A cysteine sits on a helix of this target, a CBS domain-containing protein from Planctomycetales, with a methionine on one side and an aspartate on the other. Two histidines follow in a loop, and neighboring helices complete the site.

The target sequence: MNSAIERLLSLRVGDMMTPAPIRLSQSQTMQEAASLLVEHDISGAPVVDDRGVCAGVLTTTDFVQREFLVATPSGGSSMGSAEGRPDLVGDCMTSFVHSVQENATMMVAARVMCDEHIHRIVVLDELGRPVGVVTALDVVAALKYAIEE

The starting design, a 93-residue minibinder: EFRRIIRIFRLIKRLLELVLYYDDDDDSENPEDAEEREDELLEALREAFERREEKLLKSDLSEEEKEIIREMFDRFYEIIRRAEERRRRRRRR

Predicted structure:
Amino acid sequence: MNSAIERLLSLRVGDMMTPAPIRLSQSQTMQEAASLLVEHDISGAPVVDDRGVCAGVLTTTDFVQREFLVATPSGGSSMGSAEGRPDLVGDCMTSFVHSVQENATMMVAARVMCDEHIHRIVVLDELGRPVGVVTALDVVAALKYAIEE
Amino acid sequence: EFRRIIRIFRLIKRLLELVLYYDDDDDSENPEDAEEREDELLEALREAFERREEKLLKSDLSEEEKEIIREMFDRFYEIIRRAEERRRRRRRR
């Protein structure tokens, strides 16, 4: 058991994460974001600013809220392009993002997931840029690796 | 040290409950490949736990400590079993 614990403590988020996540820009339109999410068959993505730094997350919940606002009868707004300015990802996204660093241990990631009741965490580099996604299943896989020996 | 082992097992239990047991009504978002990967992982995890339990029960822990270990692994097996049963029910519907 001591060697299994040492193996768990040595595994890093960067070792287990899914690298190169699909990213959105806060300056993209919600329509552009929807097309990208459908194309990649994903339900959400981290959102970056002009420097590539994580500024938030956009999920299907954010689209439901936008659809409610768009579905409100407004009559002429759809005809005037200036009046119907497209919603930007930065206007609709969730600005708080649970994250861990690439060099954090998988046990740290597990703790965040358990404490915050979430299954997915954005992985950031030292500059705050999204470099991966780590999931609760990745932590279970790390556990399996640690206990097999 | 036995206390360190117990602390790690409590975190593992919480994690397994979060991932495998914490199943809400909105499962339609799961990717198809994730379900196949989860099935394979559940089977492999059970086997790994069984092997690890066997090693700990053959160790020089006291009989009281071994009893605690058996109880903790039984909880891991139950969590996995419930996750497997939930997945079978979803596939039938």
């Amino acid at each position: 058991m001591n060697s299994a614990i040492e193996r768990l403590l040595s595994l890093r988020v960067g070792d287990m994460m899914t690298p190169a996540p699909i990213r959105l820009s806060q300056s993209q339109t919600m329509q552009e974001a929807a097309s990208l999410l459908v194309e990649h068959d994903i339900s959400g993505a981290p959102v970056v600013d002009d420097r590539g730094v994580c500024a938030g997350v956009l999920t299907t919940t954010d689209f439901v809220q936008r659809e409610f606002l768009v579905a409100t009868p407004s009559g002429g707004s759809s005809m005037g392009s200036a009046e119907g300015r497209p919603d930007l990802v930065g206007d609709c996204m969730t600005s708080f993002v649970h994250s861990v660093q690439e060099n954090a241990t998988m046990m740290v990631a597990a703790r965040v997931m358990c404490d915050e009741h979430i299954h997915r965490i954005v992985v950031l580099d030292e500059l705050g840029r999204p470099v991966g996604v780590v999931t609760a299943l990745d932590v279970v896989a790390a556990l399996k690796y640690a206990i097999e020996e | 040290e036995f206390r360190r082992i117990i602390r790690i097992f409590r975190l593992i239990k919480r994690l397994l409950e979060l991932v495998l047991y914490y199943d809400d009504d909105d499962d339609s978002e799961n990717p198809e490949d994730a379900e196949e990967r989860e099935d394979e992982l559940l089977e492999a995890l059970r086997e790994a736990f069984e092997r690890r339990e066997e090693k700990l029960l053959k160790s020089d822990l006291s009989e009281e400590e071994k009893e605690i270990i058996r109880e903790m692994f039984d909880r891991f097996y139950e969590i996995i079993r419930r996750a497997e049963e939930r997945r079978r029910r979803r596939r039938r519907r």

All structures here were computer models, and the effects on binding were predicted from them, never measured. Each trial changed the best design so far, called the template. The starting design could not be placed reliably on the target.

In trial 1, introducing L15F/R52L improved predicted binding. The binder now had a defined position: F15, on its first helix, rested against target A110, M113, C114, A136 and V139, while L52, on its second, met target I147. A broader ring and the removal of a charge plausibly suited these nonpolar surfaces, though neither change was tested alone. Both entered the template.

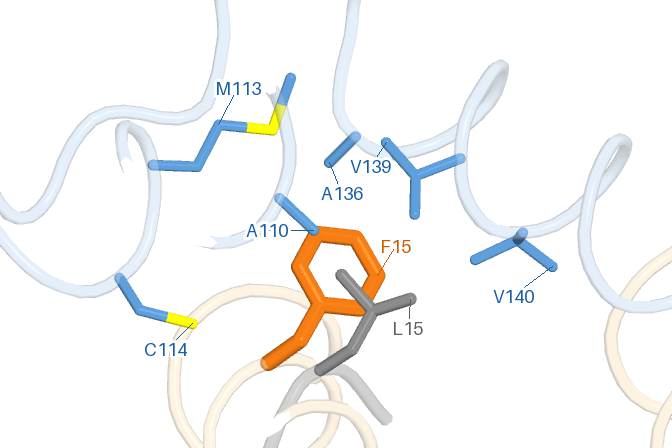
L15F beside target A110, M113, C114, A136, V139 and V140, with the old side chain in gray, the new one in orange and target residues in blue. Each close-up shows one of several predicted models, with close polar atoms joined by dashes; some don't hold up in repeat predictions, and the text doesn't count them.

For trial 2, the prediction was that L11Y/I12F/F15Y greatly weakened binding. In the template's first helix, L11 had contacted target M107 and R111, I12 had met L143, and F15 had covered the patch around A110. With all three enlarged, no reliable complex emerged. Crowding or a buried tyrosine hydroxyl may have been responsible, and the template stayed as it was.

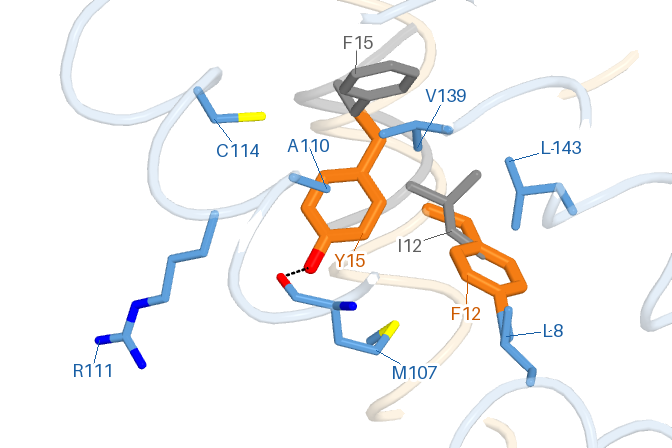
F15Y and I12F among target L8, M107, A110, C114, V139 and L143.

Trial 3 made L18H/K55E, and the binder was now expected to bind more readily. L18, on the first helix, had leaned on target C114 and H117. H18 kept those neighbors, reached M113 as binder F15 lost it, and hydrogen-bonded to the backbone of target M113 and I118. Second-helix position 55 merely went from grazing target M1 to grazing N2. Histidine's ability to both pack and hydrogen-bond seems the likelier explanation, although it was not isolated. Both changes were kept.

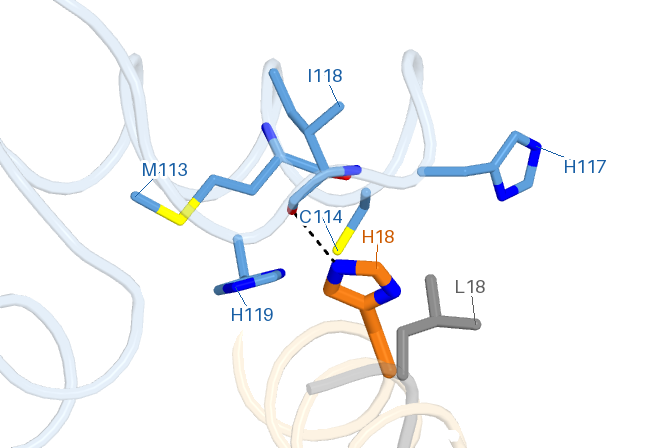
L18H with target M113, C114, H117, I118 and H119.

When introduced in trial 4, A34R/A44G/M72N improved computed binding and joined the template. Binder positions 34 and 72, on the second and third helices, had no lasting target contact before or after. A44, on the second helix, had rested on target K144, whereas G44 only brushed K144 and E148. These contacts do not explain the gain.

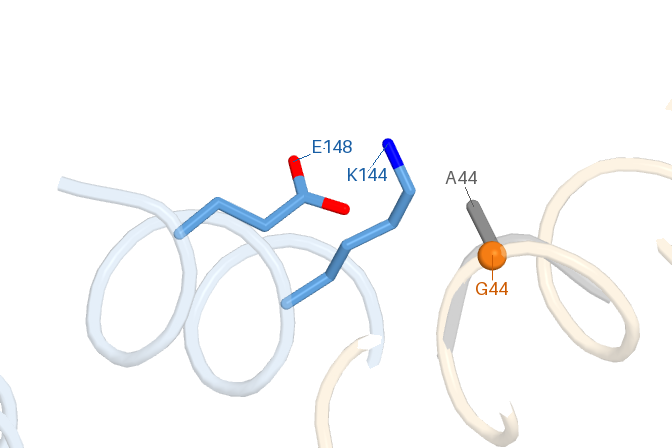
A44G near target K144 and E148.

In trial 5, the models suggested that L16V/D27S/R51H weakened binding. Shortening first-helix L16 removed a faint contact with target L143, and binder I12 lost that partner too. On the second helix, H51 lay against target I147 where R51 had skimmed E148, while loop position 27 stayed unengaged. Looser packing around L143 may have outweighed the new contact, and the changes were dropped.

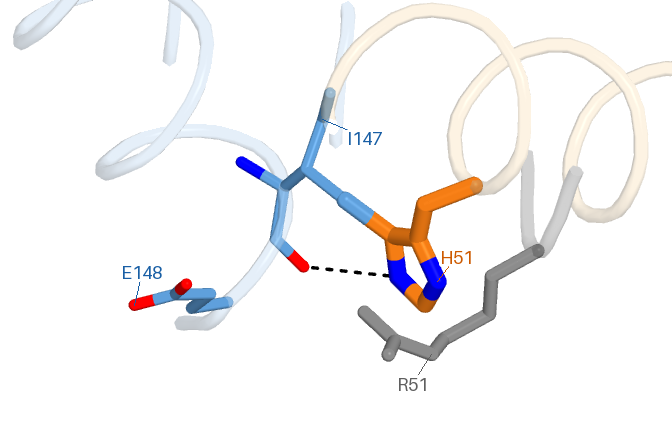
R51H beside target I147 and E148.

With D26S/L52I in trial 6, the binder was predicted to bind far less readily. Its loop residue D26 had hydrogen-bonded to target S43, an attachment that S26 lost. I52 still met target I147, now joined by binder R51. The cost could have come from the released loop or from isoleucine's branching near the backbone, which changes its fit in a helix. Neither change was kept.

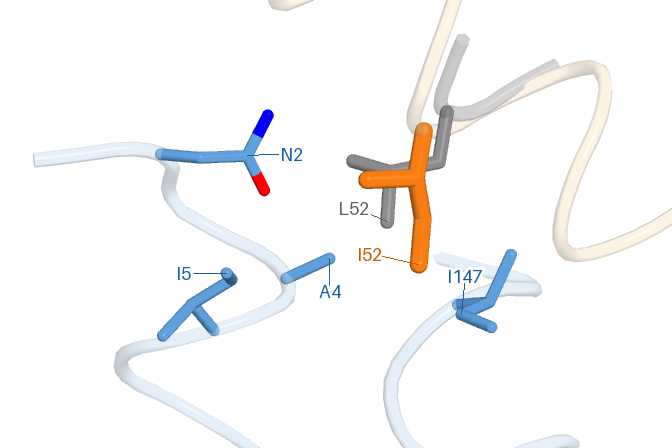
L52I with target N2, A4, I5 and I147.

Introducing R14A/R37E in trial 7 impaired predicted binding. First-helix R14 had lain along target C114 and formed a salt bridge with D115; alanine, short and uncharged, only grazed C114. On the second helix, E37 lost the light touch of R37 on target L137. The missing salt bridge is the more plausible cause, and the template kept both arginines.

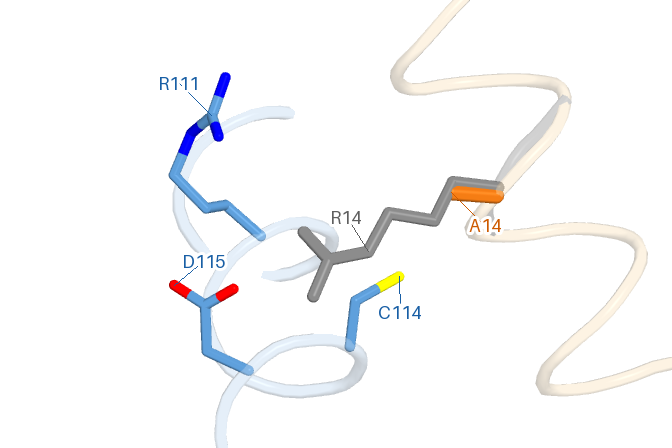
R14A near target R111, C114 and D115.

The forecast for trial 8 was that I5K/E38I weakened binding. Position 5, on the binder's first helix, held no persistent contact in either form. Second-helix E38 had packed against target L137, which I38 hardly reached. Reach may have mattered more there than hydrophobicity. The pair was set aside.

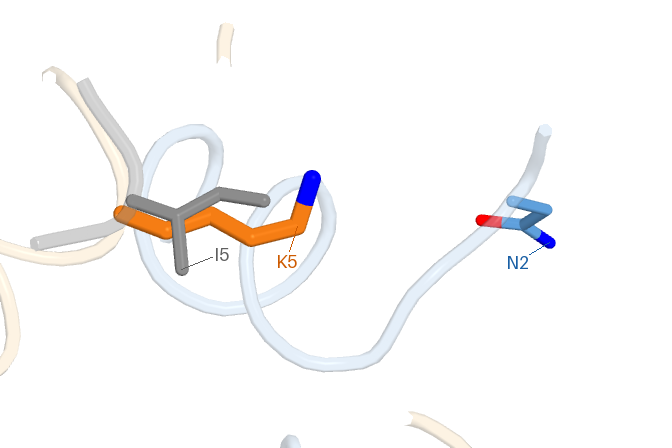
I5K on the binder, shown with target N2.

Trial 9 brought L42F/R46V, and the modelled binder bound more readily. Neither second-helix position had steadily touched the target before. F42 now reached target V140, V46 remained out of contact, and nearby binder L45 gained target L143. The larger ring probably extended the nonpolar interface, though an indirect effect of V46 cannot be excluded. This became the template.

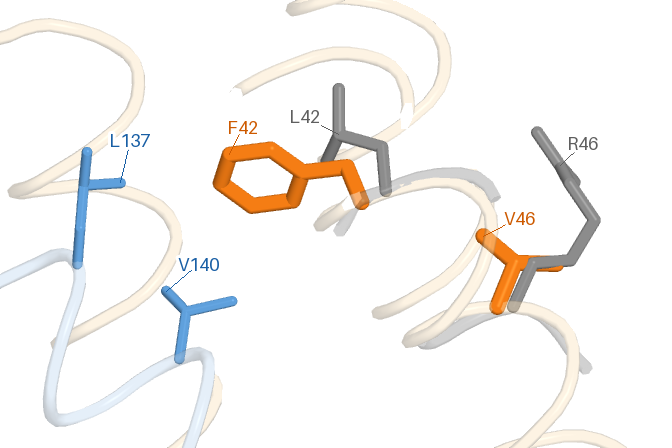
L42F and R46V with target L137 and V140.

Once placed in the binder in trial 10, L11M/L45Q severely impaired predicted binding. M11 retained leucine's partners, target M107 and R111, and added C114. Q45 kept target K144 but traded L143 for packing and a backbone hydrogen bond at V140. One hydrogen bond may not have repaid the cost of putting a polar amide in a greasy spot, although the flexible methionine could also have contributed. Both were discarded.

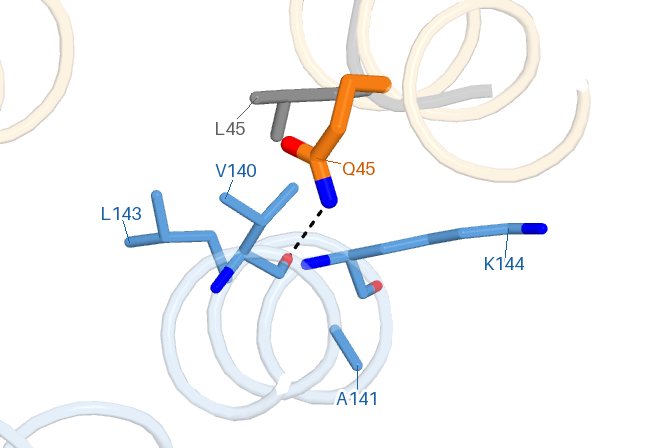
L45Q beside target V140, A141, L143 and K144.

In trial 11, the expectation from modelling was that E1A/D27M left binding about unchanged. At the binder's tip, A1 brushed target M1 where E1 had made no steady contact, while loop residue M27 lost a faint contact with target R120. Binder Y22 gained packing on target H117 and a backbone hydrogen bond to H119, but this brought no clear benefit, so the template stood.

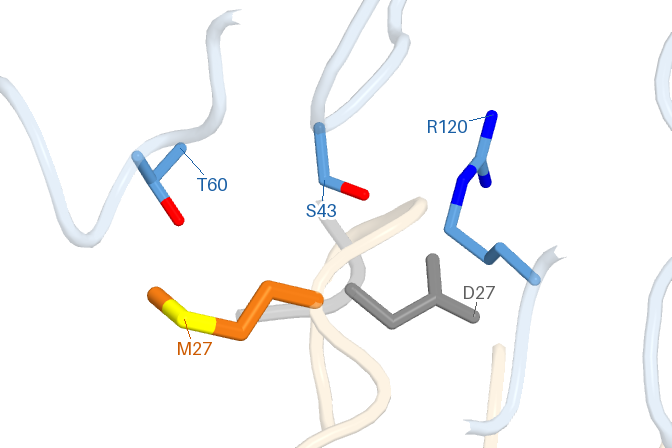
D27M near target S43, T60 and R120.

Carrying I8T/E47R in trial 12, the binder was predicted to bind much as before. First-helix I8 had rested on target L9, whereas the smaller T8 lightly touched target I5, L8, L9 and M107. Second-helix position 47 stayed out of contact. This edge of the interface seemed to tolerate a small polar group, but the changes were not adopted.

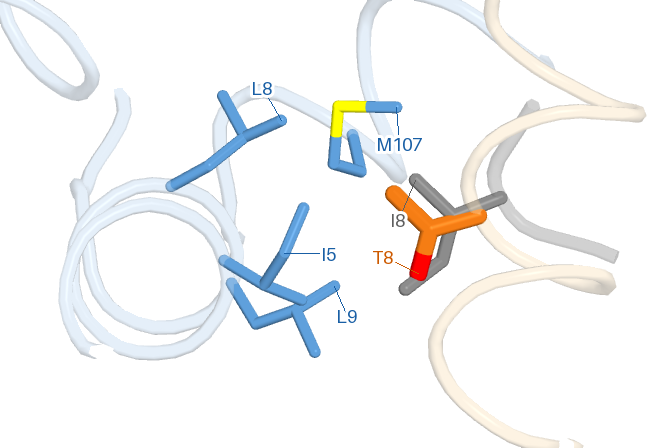
I8T among target I5, L8, L9 and M107.

Introducing D26Y/R51S in trial 13 had little effect on computed binding. In this template, D26 only skimmed target S43, as R51 did E148, and neither replacement held a contact. With the earlier hydrogen bonding to S43 already absent, there was probably little to lose. The template was retained.

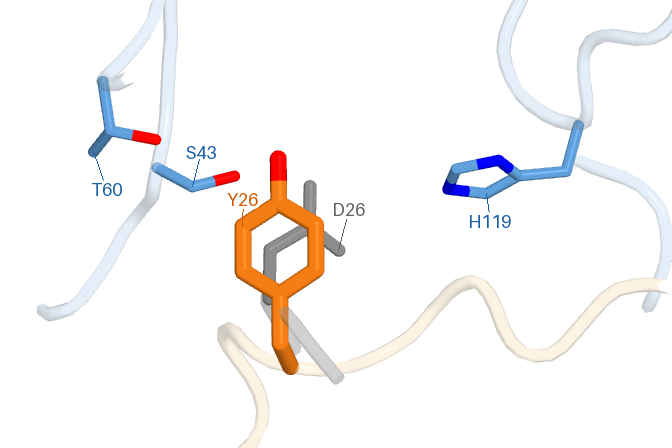
D26Y with target S43, T60 and H119.

For trial 14, the models indicated that I8R/F15L sharply weakened binding. I8 had contacted target L9, and F15 had spanned A110, C114, A136, V139 and V140; afterward, the binder had no dependable placement. Leucine, also present in the starting design, may have been too small for that patch, and a charge beside L9 may have added strain. Neither change went forward.

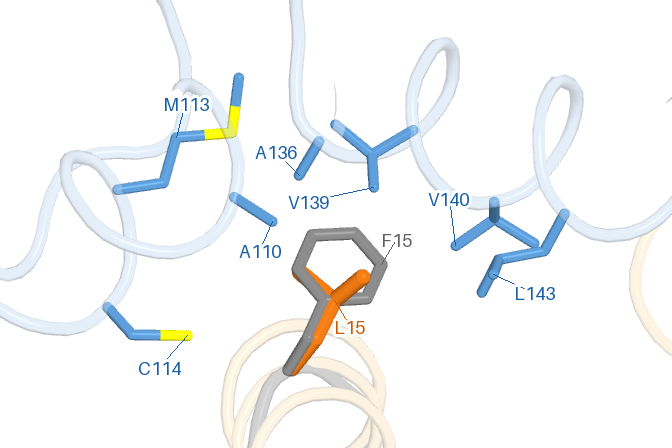
F15L among target A110, M113, C114, A136, V139, V140 and L143.

Trial 15 made V19I/L52V, leaving the binder expected to bind far less readily. First-helix V19 had sat against target A136, but the larger I19 only grazed A136 and V140. V52 still contacted target I147, and binder I5 gained target I5. As in trial 6, a beta-branched residue at 52 accompanied a large loss, suggesting that leucine's shape mattered, though each trial included another change. The pair was dropped.

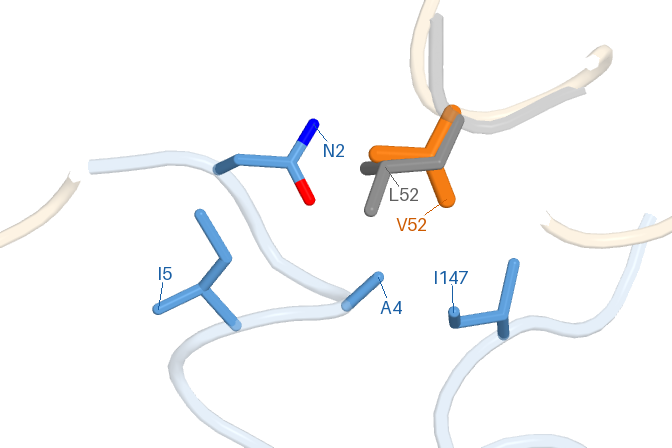
L52V near target N2, A4, I5 and I147.

When added in trial 16, S28H/F49W impaired predicted binding. In the binder's loop, H28 settled against target D41 and I42, which serine had only brushed. Second-helix W49 met target I147 just as F49 had, while binder F9 and I12 gained target I5 and M107, respectively. The added contacts leave the loss unexplained, and the template was unchanged.

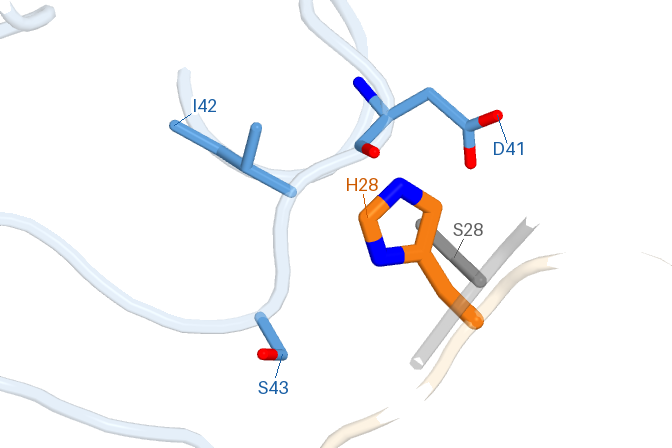
S28H beside target D41, I42 and S43.

The prediction in trial 17 was that E1D/E55D left binding roughly the same. Unlike E1, D1 packed against target M1 and hydrogen-bonded to its backbone. Meanwhile, shortening E55 reduced what had become a hydrogen bond with target N2 to a glancing touch. The two effects may have cancelled, and neither change was kept.

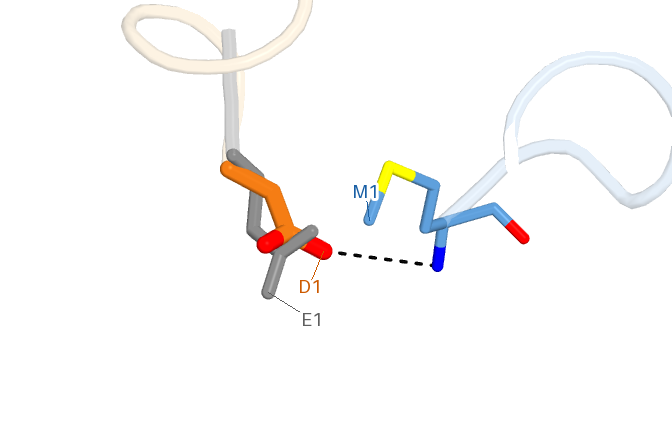
E1D with target M1.

The best design was therefore the one from trial 9, carrying L15F/L18H/A34R/L42F/A44G/R46V/R52L/K55E/M72N. It had a confidently modelled interface and far better predicted binding than the start.

Its sequence: EFRRIIRIFRLIKRFLEHVLYYDDDDDSENPEDREEREDELFEGLVEAFERLEEELLKSDLSEEEKEIIRENFDRFYEIIRRAEERRRRRRRR

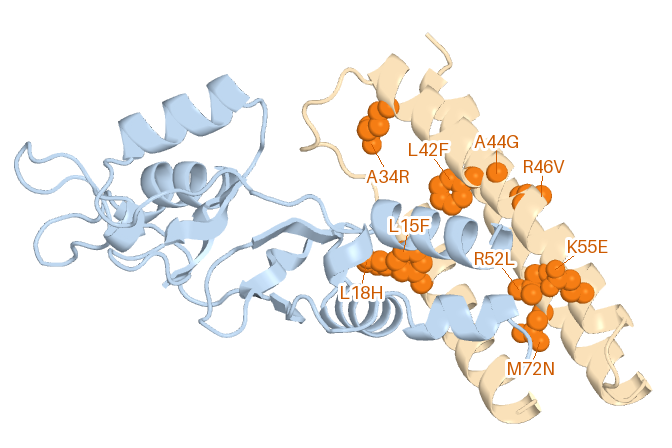
The final complex, with the target in pale blue, the binder in pale orange and side chains that differ from the start as orange spheres.

Against this target, the predictions favor two helices presenting a closely fitted nonpolar face. On the first, phenylalanine at 15 bridges the target helices bearing C114 and V139, flanked by aliphatic side chains at 11, 12 and 19. On the second, L41, F42 and L45 cover the target from L137 to K144, while A48, F49 and L52 gather around I147. Polar groups are favored where they have partners: arginine at 14 for target D115, and histidine at 18 for the backbone of M113 and I118.

The cautions come from combined changes, so they are less certain individually. The predictions argue against crowding the first helix with larger aromatics, shrinking F15, removing the charge at 14, making 45 polar or putting a beta-branched residue at 52. They favor side chains that fit the central patch over extra contacts at its edges.